User: How does this starting nanobody sit on its target, a DUF1320 domain-containing protein from Streptomyces?

Nanobody: EVQLLESGGGEVQPGGSLRLSCAASGFTISDYSMSWYRQAPGKQREWVSTITYSGLTVYAESVKGRFTISRDNAKNTLYLQMSSLRAEDTAVYYCAKSHLSKGNYVRGNMSWGQGTLVTVKP

Target: MEEALTAYAYAYRVKHLEEQADAWHQTKRLTEYVTAVRDHATSLPPGQERTEIEAWLAFADARLQHLTESAPAPKLPSPPKPSGDDLKPFLGHWSPYGPRSY

The predicted pose of the binder on its target:
Amino acid sequence: MEEALTAYAYAYRVKHLEEQADAWHQTKRLTEYVTAVRDHATSLPPGQERTEIEAWLAFADARLQHLTESAPAPKLPSPPKPSGDDLKPFLGHWSPYGPRSY
Amino acid sequence: EVQLLESGGGEVQPGGSLRLSCAASGFTISDYSMSWYRQAPGKQREWVSTITYSGLTVYAESVKGRFTISRDNAKNTLYLQMSSLRAEDTAVYYCAKSHLSKGNYVRGNMSWGQGTLVTVKP
Repeated sequence: MEEALTAYAYAYRVKHLEEQADAWHQTKRLTEYVTAVRDHATSLPPGQERTEIEAWLAFADARLQHLTESAPAPKLPSPPKPSGDDLKPFLGHWSPYGPRSY
Repeated sequence: EVQLLESGGGEVQPGGSLRLSCAASGFTISDYSMSWYRQAPGKQREWVSTITYSGLTVYAESVKGRFTISRDNAKNTLYLQMSSLRAEDTAVYYCAKSHLSKGNYVRGNMSWGQGTLVTVKP
């Protein structure tokens, strides 16, 4: 039981880490895109094409700010209290943490 | 050194109007895209409107036709004229300096002020 709880918490924290890293990478990728599009727009004379791109950039800038504000602070998460079904994958001696069946 | 000071909030009846101001210092507002955001209690901050460095205005669909963003470059001041106010417009309104500029993309977080409260009473 105690070894299964430890394995559960580890797996939860690994999943959380990977999800946060993916979200961070998506924000970085969008930032690079917005930078490239802004550079292109500044090379254009005033006119319809530039106007449409600037409206797109205003939307993209607002989206990036939302993603930045929504990002959780990097910290070690506390997993929720597991059910018996949540613990089943971590019972037995084939677990990487060596939990015992109870 | 960048400072943004919002003012003009208050209580208003539904259908009423308010004009928000944002006095900027430490930078020239005409060099940047400038935005208004708002945050209702218990919600995330949401985008309201942007005036780009070239002067183009863009609005969130929920405020389009009711709100007008403008700026006075001589006073280095951003404005939001709000009309036809509704209960769902109740929020703290923030002025923001975008990381989009005339010359270069400015990396980092947006700069913003302390906010000004707008309450639309039922």

Advisor: It has no reliably predicted placement, so its contacts are unknown. All structures and outcomes here come from computation, not experiment. Numbering runs sequentially along each chain.

User: What do the binder substitutions T52K in CDR2 and M110Y in CDR3 do?

Advisor: They make a poorer predicted binder. Its placement stays uncertain, so contacts cannot explain why.

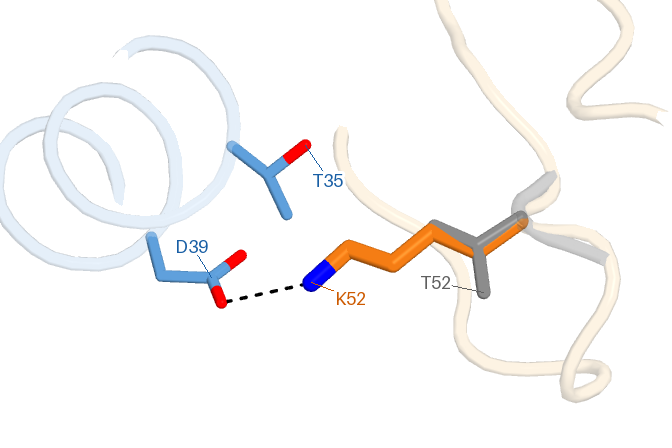
T52K near target Thr35 and Asp39, with the parent overlaid on the variant's pose (old side chain gray, new orange, target blue). Each close-up shows one of several predicted models, with close polar atoms joined by dashes; the text counts only contacts that most of the models share.

User: And N104F with Y105F, in CDR3?

Advisor: Neither old residue has known contacts. This variant is also a poorer predicted binder, still without a settled pose.

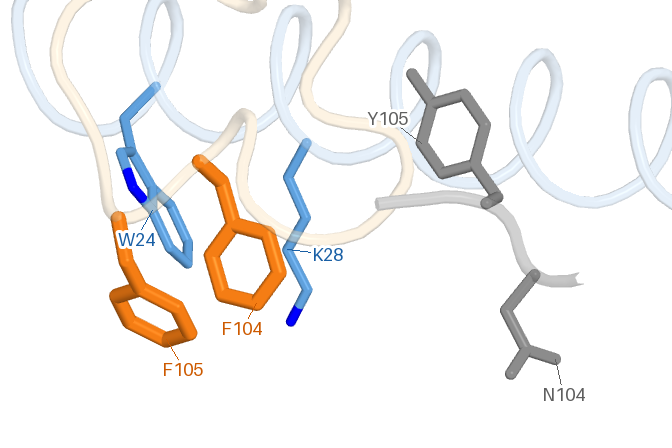
N104F and Y105F near target Trp24 and Lys28, with the parent overlaid on the variant's pose.

User: What about L56K, in CDR2?

Advisor: Leu56 has no identifiable partners. Lysine gives a poorer predicted binder, with no dependable structure to interpret.

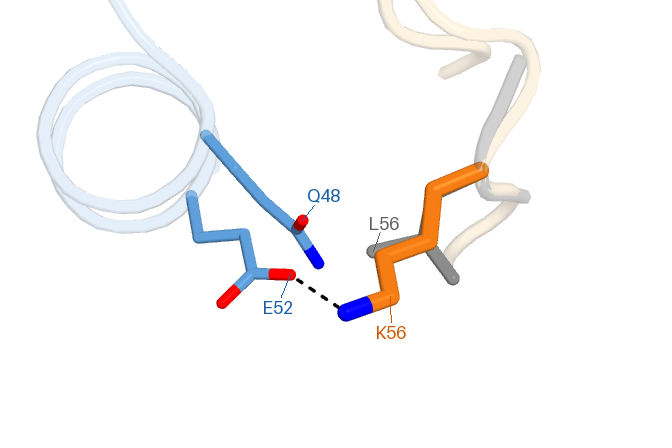
L56K near target Gln48 and Glu52, with the parent overlaid on the variant's pose.

User: And M110P?

Advisor: What Met110 touches is unknown. The result is a poorer predicted binder, again unplaced. Proline might restrict the loop unfavorably.

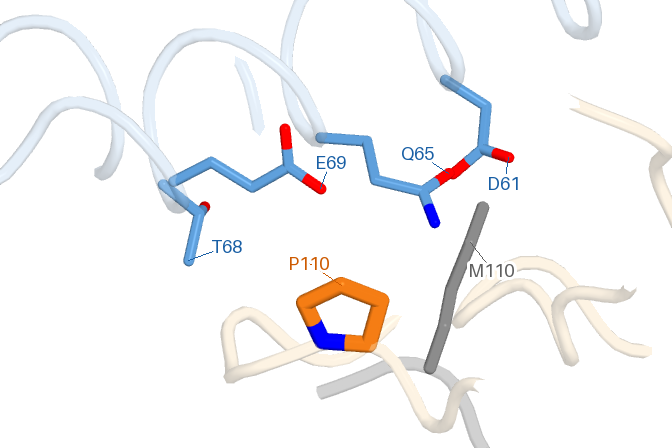
M110P with target Asp61, Gln65, Thr68 and Glu69.

User: How does L56V fare?

Advisor: Replacing the unplaced Leu56 with valine yields a far better predicted binder, which becomes the parent. A defined pose emerges, with Val56 against target Thr51, Glu54 and Ala55. A short, branched, nonpolar side chain probably fits this helical surface more closely than leucine or lysine.

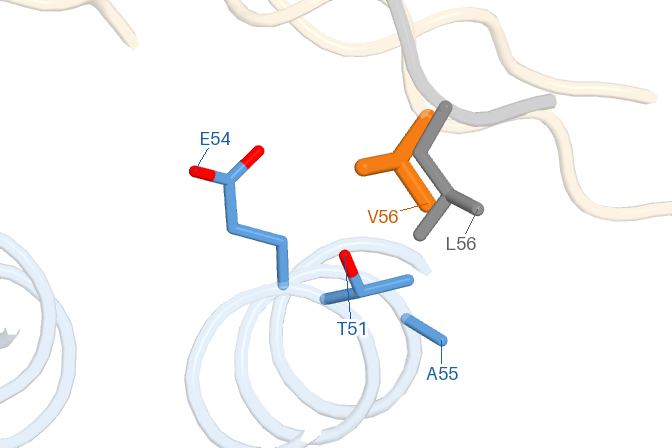
L56V with target Thr51, Glu54 and Ala55.

User: What happens with Y105N?

Advisor: Tyr105 lies against target Thr31, Val34 and Leu64, and hydrogen-bonds to Asp61 and, through its backbone, Thr35. The variant is a far poorer predicted binder. Asn105 makes no lasting contact, and other CDR3 contacts disappear, although binder His99 gains a hydrogen bond to target Asp61. Asparagine seems too small and polar to replace the ring.

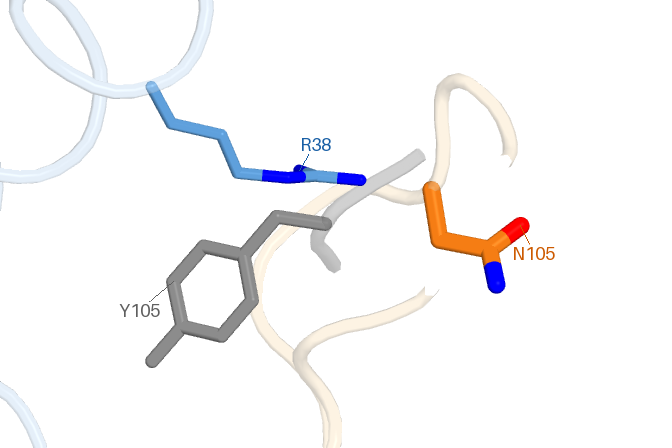
Y105N near target Arg38, with the parent overlaid on the variant's pose.

User: And V58Y with N104T?

Advisor: Val58, in CDR2, rests on target Ala55 and Ala58, while binder Asn104 grazes target Arg38. This pair makes a much poorer predicted binder that loses its defined pose. Tyrosine may crowd the alanines, but neither substitution is isolated.

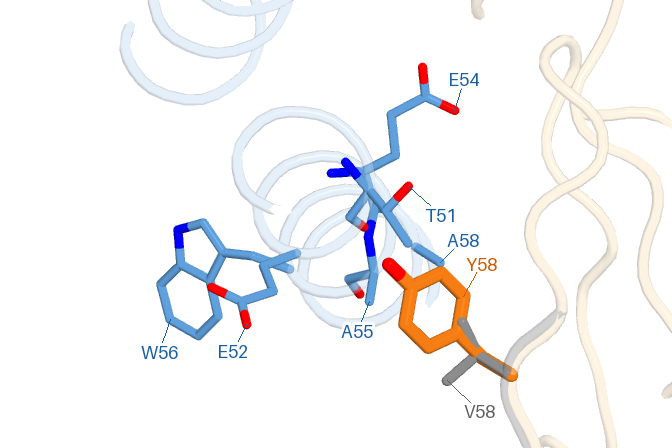
V58Y overlaid on the parent's pose, with target Thr51, Glu52, Glu54, Ala55, Trp56 and Ala58.

User: What about Y105W with G108H?

Advisor: Tyr105 covers the patch around target Val34, and binder Gly108 brushes target Gln65. The outcome is a far poorer predicted binder. Trp105 meets target Val34 and Arg38, His108 finds no steady partner, and binder Met110 loses its backbone hydrogen bond to target Gln65. The combined bulk may displace CDR3.

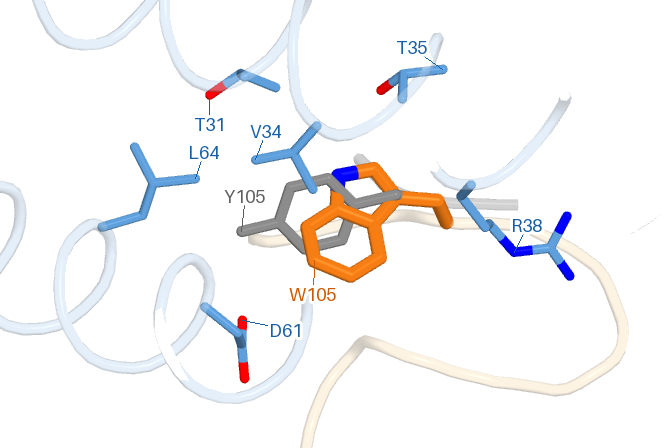
Y105W with target Thr31, Val34, Thr35, Arg38, Asp61 and Leu64.

User: And V58S with N104V?

Advisor: These replace the valine on target Ala55 and Ala58 and the asparagine skimming target Arg38. The variant is a far poorer predicted binder and cannot be placed reliably. Serine may sacrifice nonpolar packing, though N104V could also contribute.

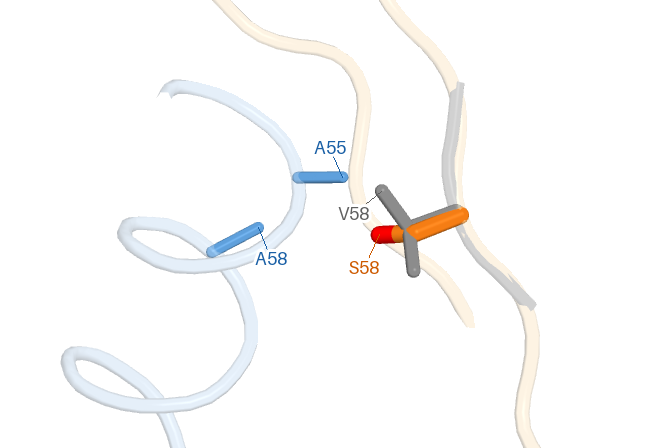
V58S overlaid on the parent's pose, with target Ala55 and Ala58.

User: What does Y105A do?

Advisor: Removing the ring from target Thr31, Val34 and Leu64 leaves a much poorer predicted binder. Ala105 only grazes target Thr35 and Arg38, and binder Lys102 and Gly103 lose backbone hydrogen bonds to that arginine. The ring likely anchors the surrounding loop.

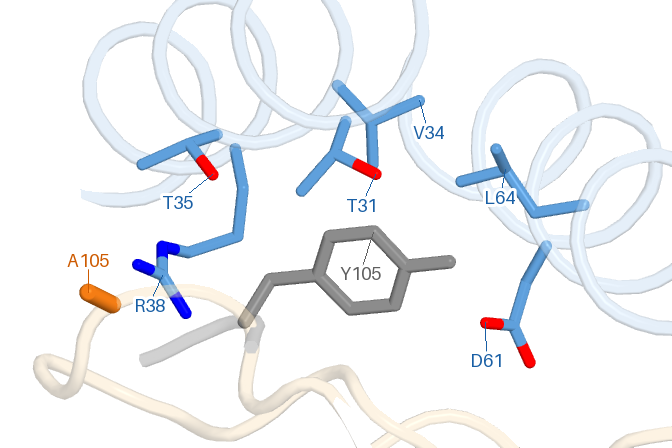
Y105A with target Thr31, Val34, Thr35, Arg38, Asp61 and Leu64.

User: How about L100W with R107Y?

Advisor: In CDR3, Leu100 contacts target Arg38, Leu57 and Asp61, and Arg107 contacts target Thr27 and Thr31. Together the substitutions give a far poorer predicted binder. Tyr107 keeps both threonines, while Trp100 trades target Asp61 for Glu54 and Ala58. Binder Tyr53 leaves target Glu54 and hydrogen-bonds to Arg50. Tryptophan may disturb CDR2, but the two effects cannot be separated.

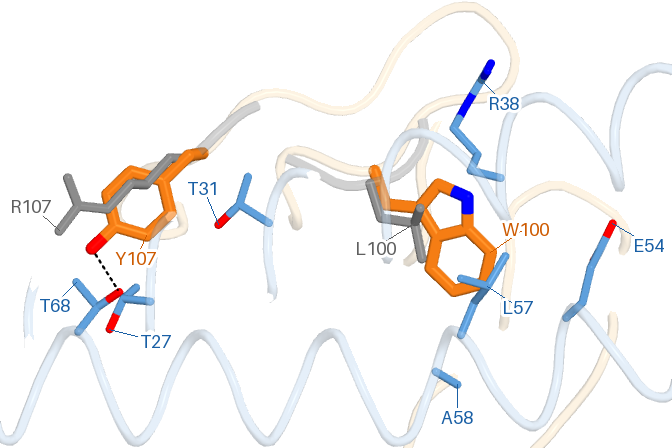
L100W and R107Y with target Thr27, Thr31, Arg38, Glu54, Leu57 and Ala58.

User: And Y105W alone?

Advisor: Tyr105 combines packing with hydrogen bonds to target Thr35 and Asp61. With tryptophan, the design is a poorer predicted binder. Trp105 still covers target Thr31, Val34 and Leu64 but makes neither bond. The retained packing may explain why it costs less than alanine or asparagine, and the comparison suggests G108H adds harm in the paired variant.

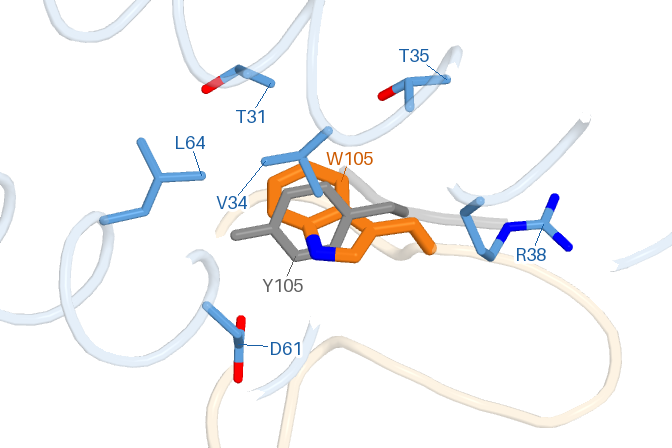
Y105W with target Thr31, Val34, Thr35, Arg38, Asp61 and Leu64.

User: What about V58L?

Advisor: Val58 spans target Ala55 and Ala58. Leucine makes a far poorer predicted binder. It touches only Ala55, and CDR3 loses contacts with target Thr27 and Gln65. Both side chains are nonpolar, so valine's compact shape probably matters.

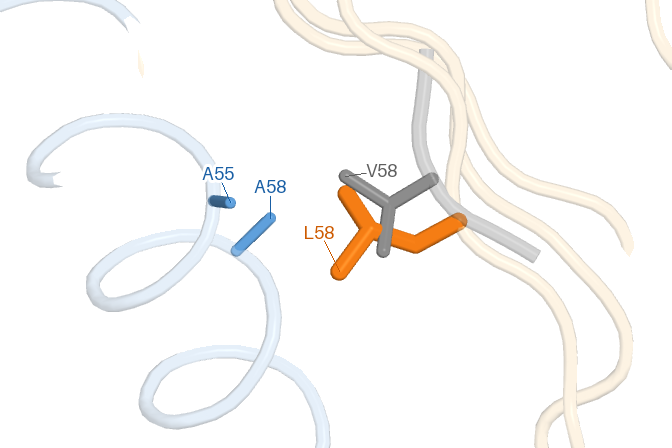
V58L with target Ala55 and Ala58.

User: And T52H?

Advisor: Thr52 sits against target Glu54 and hydrogen-bonds to it. This variant is a much poorer predicted binder, with no trustworthy pose. Histidine may be too bulky where a small hydroxyl-bearing side chain reaches the carboxylate.

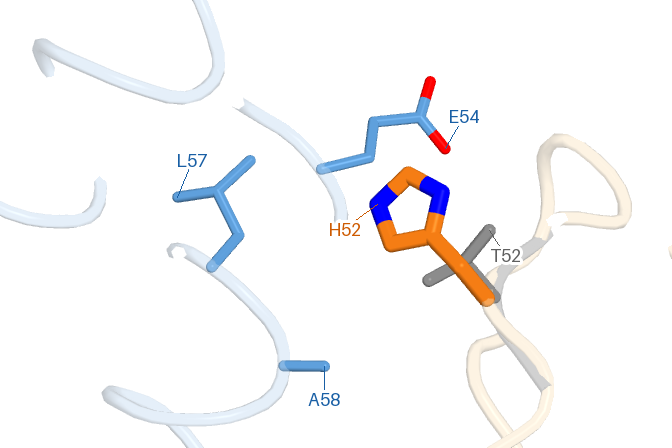
T52H overlaid on the parent's pose, with target Glu54, Leu57 and Ala58.

User: What happens with S33F and G103F?

Advisor: Ser33, in CDR1, has no steady contact, and Gly103's backbone hydrogen-bonds to target Arg38. The variant is a better predicted binder and becomes the parent. Phe33 lies on target Leu57 and Ala58, while Phe103 only brushes Arg38. Binder Arg107 gains contact with target Lys28, and Tyr105 loses its bond to target Asp61. New nonpolar packing by Phe33 is a plausible reason, although neither substitution appears alone.

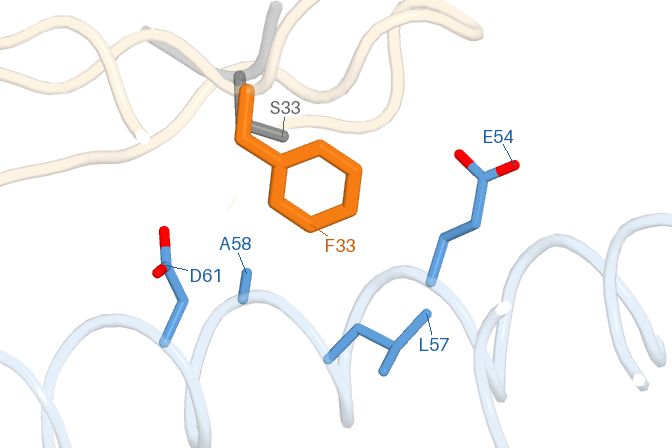
S33F with target Glu54, Leu57, Ala58 and Asp61.

User: And R107Y with M110I?

Advisor: Arg107 lies along target Trp24, Lys28 and Thr31, hydrogen-bonding to Trp24's backbone. Binder Met110 contacts target Asp61 and Gln65, with a backbone hydrogen bond to the latter. The pair produces a poorer predicted binder. Tyr107 touches only target Thr27, Ile110 only Gln65, and binder Asn109 loses its bond to that glutamine. The longer, flexible originals probably follow this surface better.

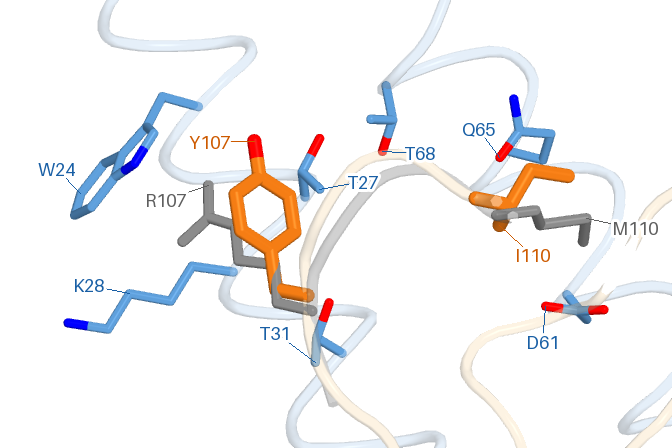
R107Y and M110I with target Trp24, Thr27, Lys28, Thr31, Asp61 and Gln65.

User: Which design is best overall?

Advisor: The one carrying S33F, L56V and G103F. It is a far better predicted binder than the start, with a moderately confident interface on the target's helices.

Its sequence: EVQLLESGGGEVQPGGSLRLSCAASGFTISDYFMSWYRQAPGKQREWVSTITYSGVTVYAESVKGRFTISRDNAKNTLYLQMSSLRAEDTAVYYCAKSHLSKFNYVRGNMSWGQGTLVTVKP

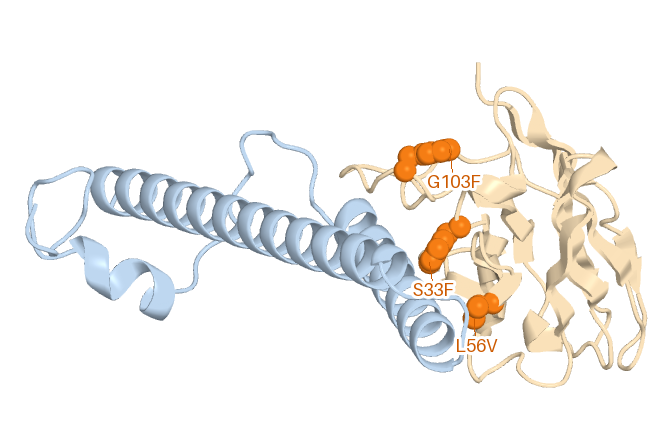
The final complex, with the target pale blue, the binder pale orange and substituted side chains as orange spheres.

User: What does this target want from a binder?

Advisor: In CDR2, the predictions favor compact valines at 56 and 58 against target Thr51, Ala55 and Ala58, with the small hydroxyl-bearing Thr52 and Ser54 bonding to target Glu54. They also favor phenylalanines at binder positions 33 and 103 as a pair, the first covering target Leu57 and Ala58.

In CDR3, they favor tyrosine at 105 against target Thr31, Val34 and Leu64, leucine at 100 beside target Arg38 and Asp61, and long, flexible residues at 107 and 110 reaching target Trp24 and Gln65. The evidence for 100, 107 and 110 comes mostly from paired substitutions. The modelled framework adds aromatic packing around target Ala62 and Gln65 and a salt bridge from binder Arg45 to target Glu69, though no variant probes these.

The predictions argue against larger side chains at binder positions 52, 56 and 58, and against either shrinking or enlarging Tyr105.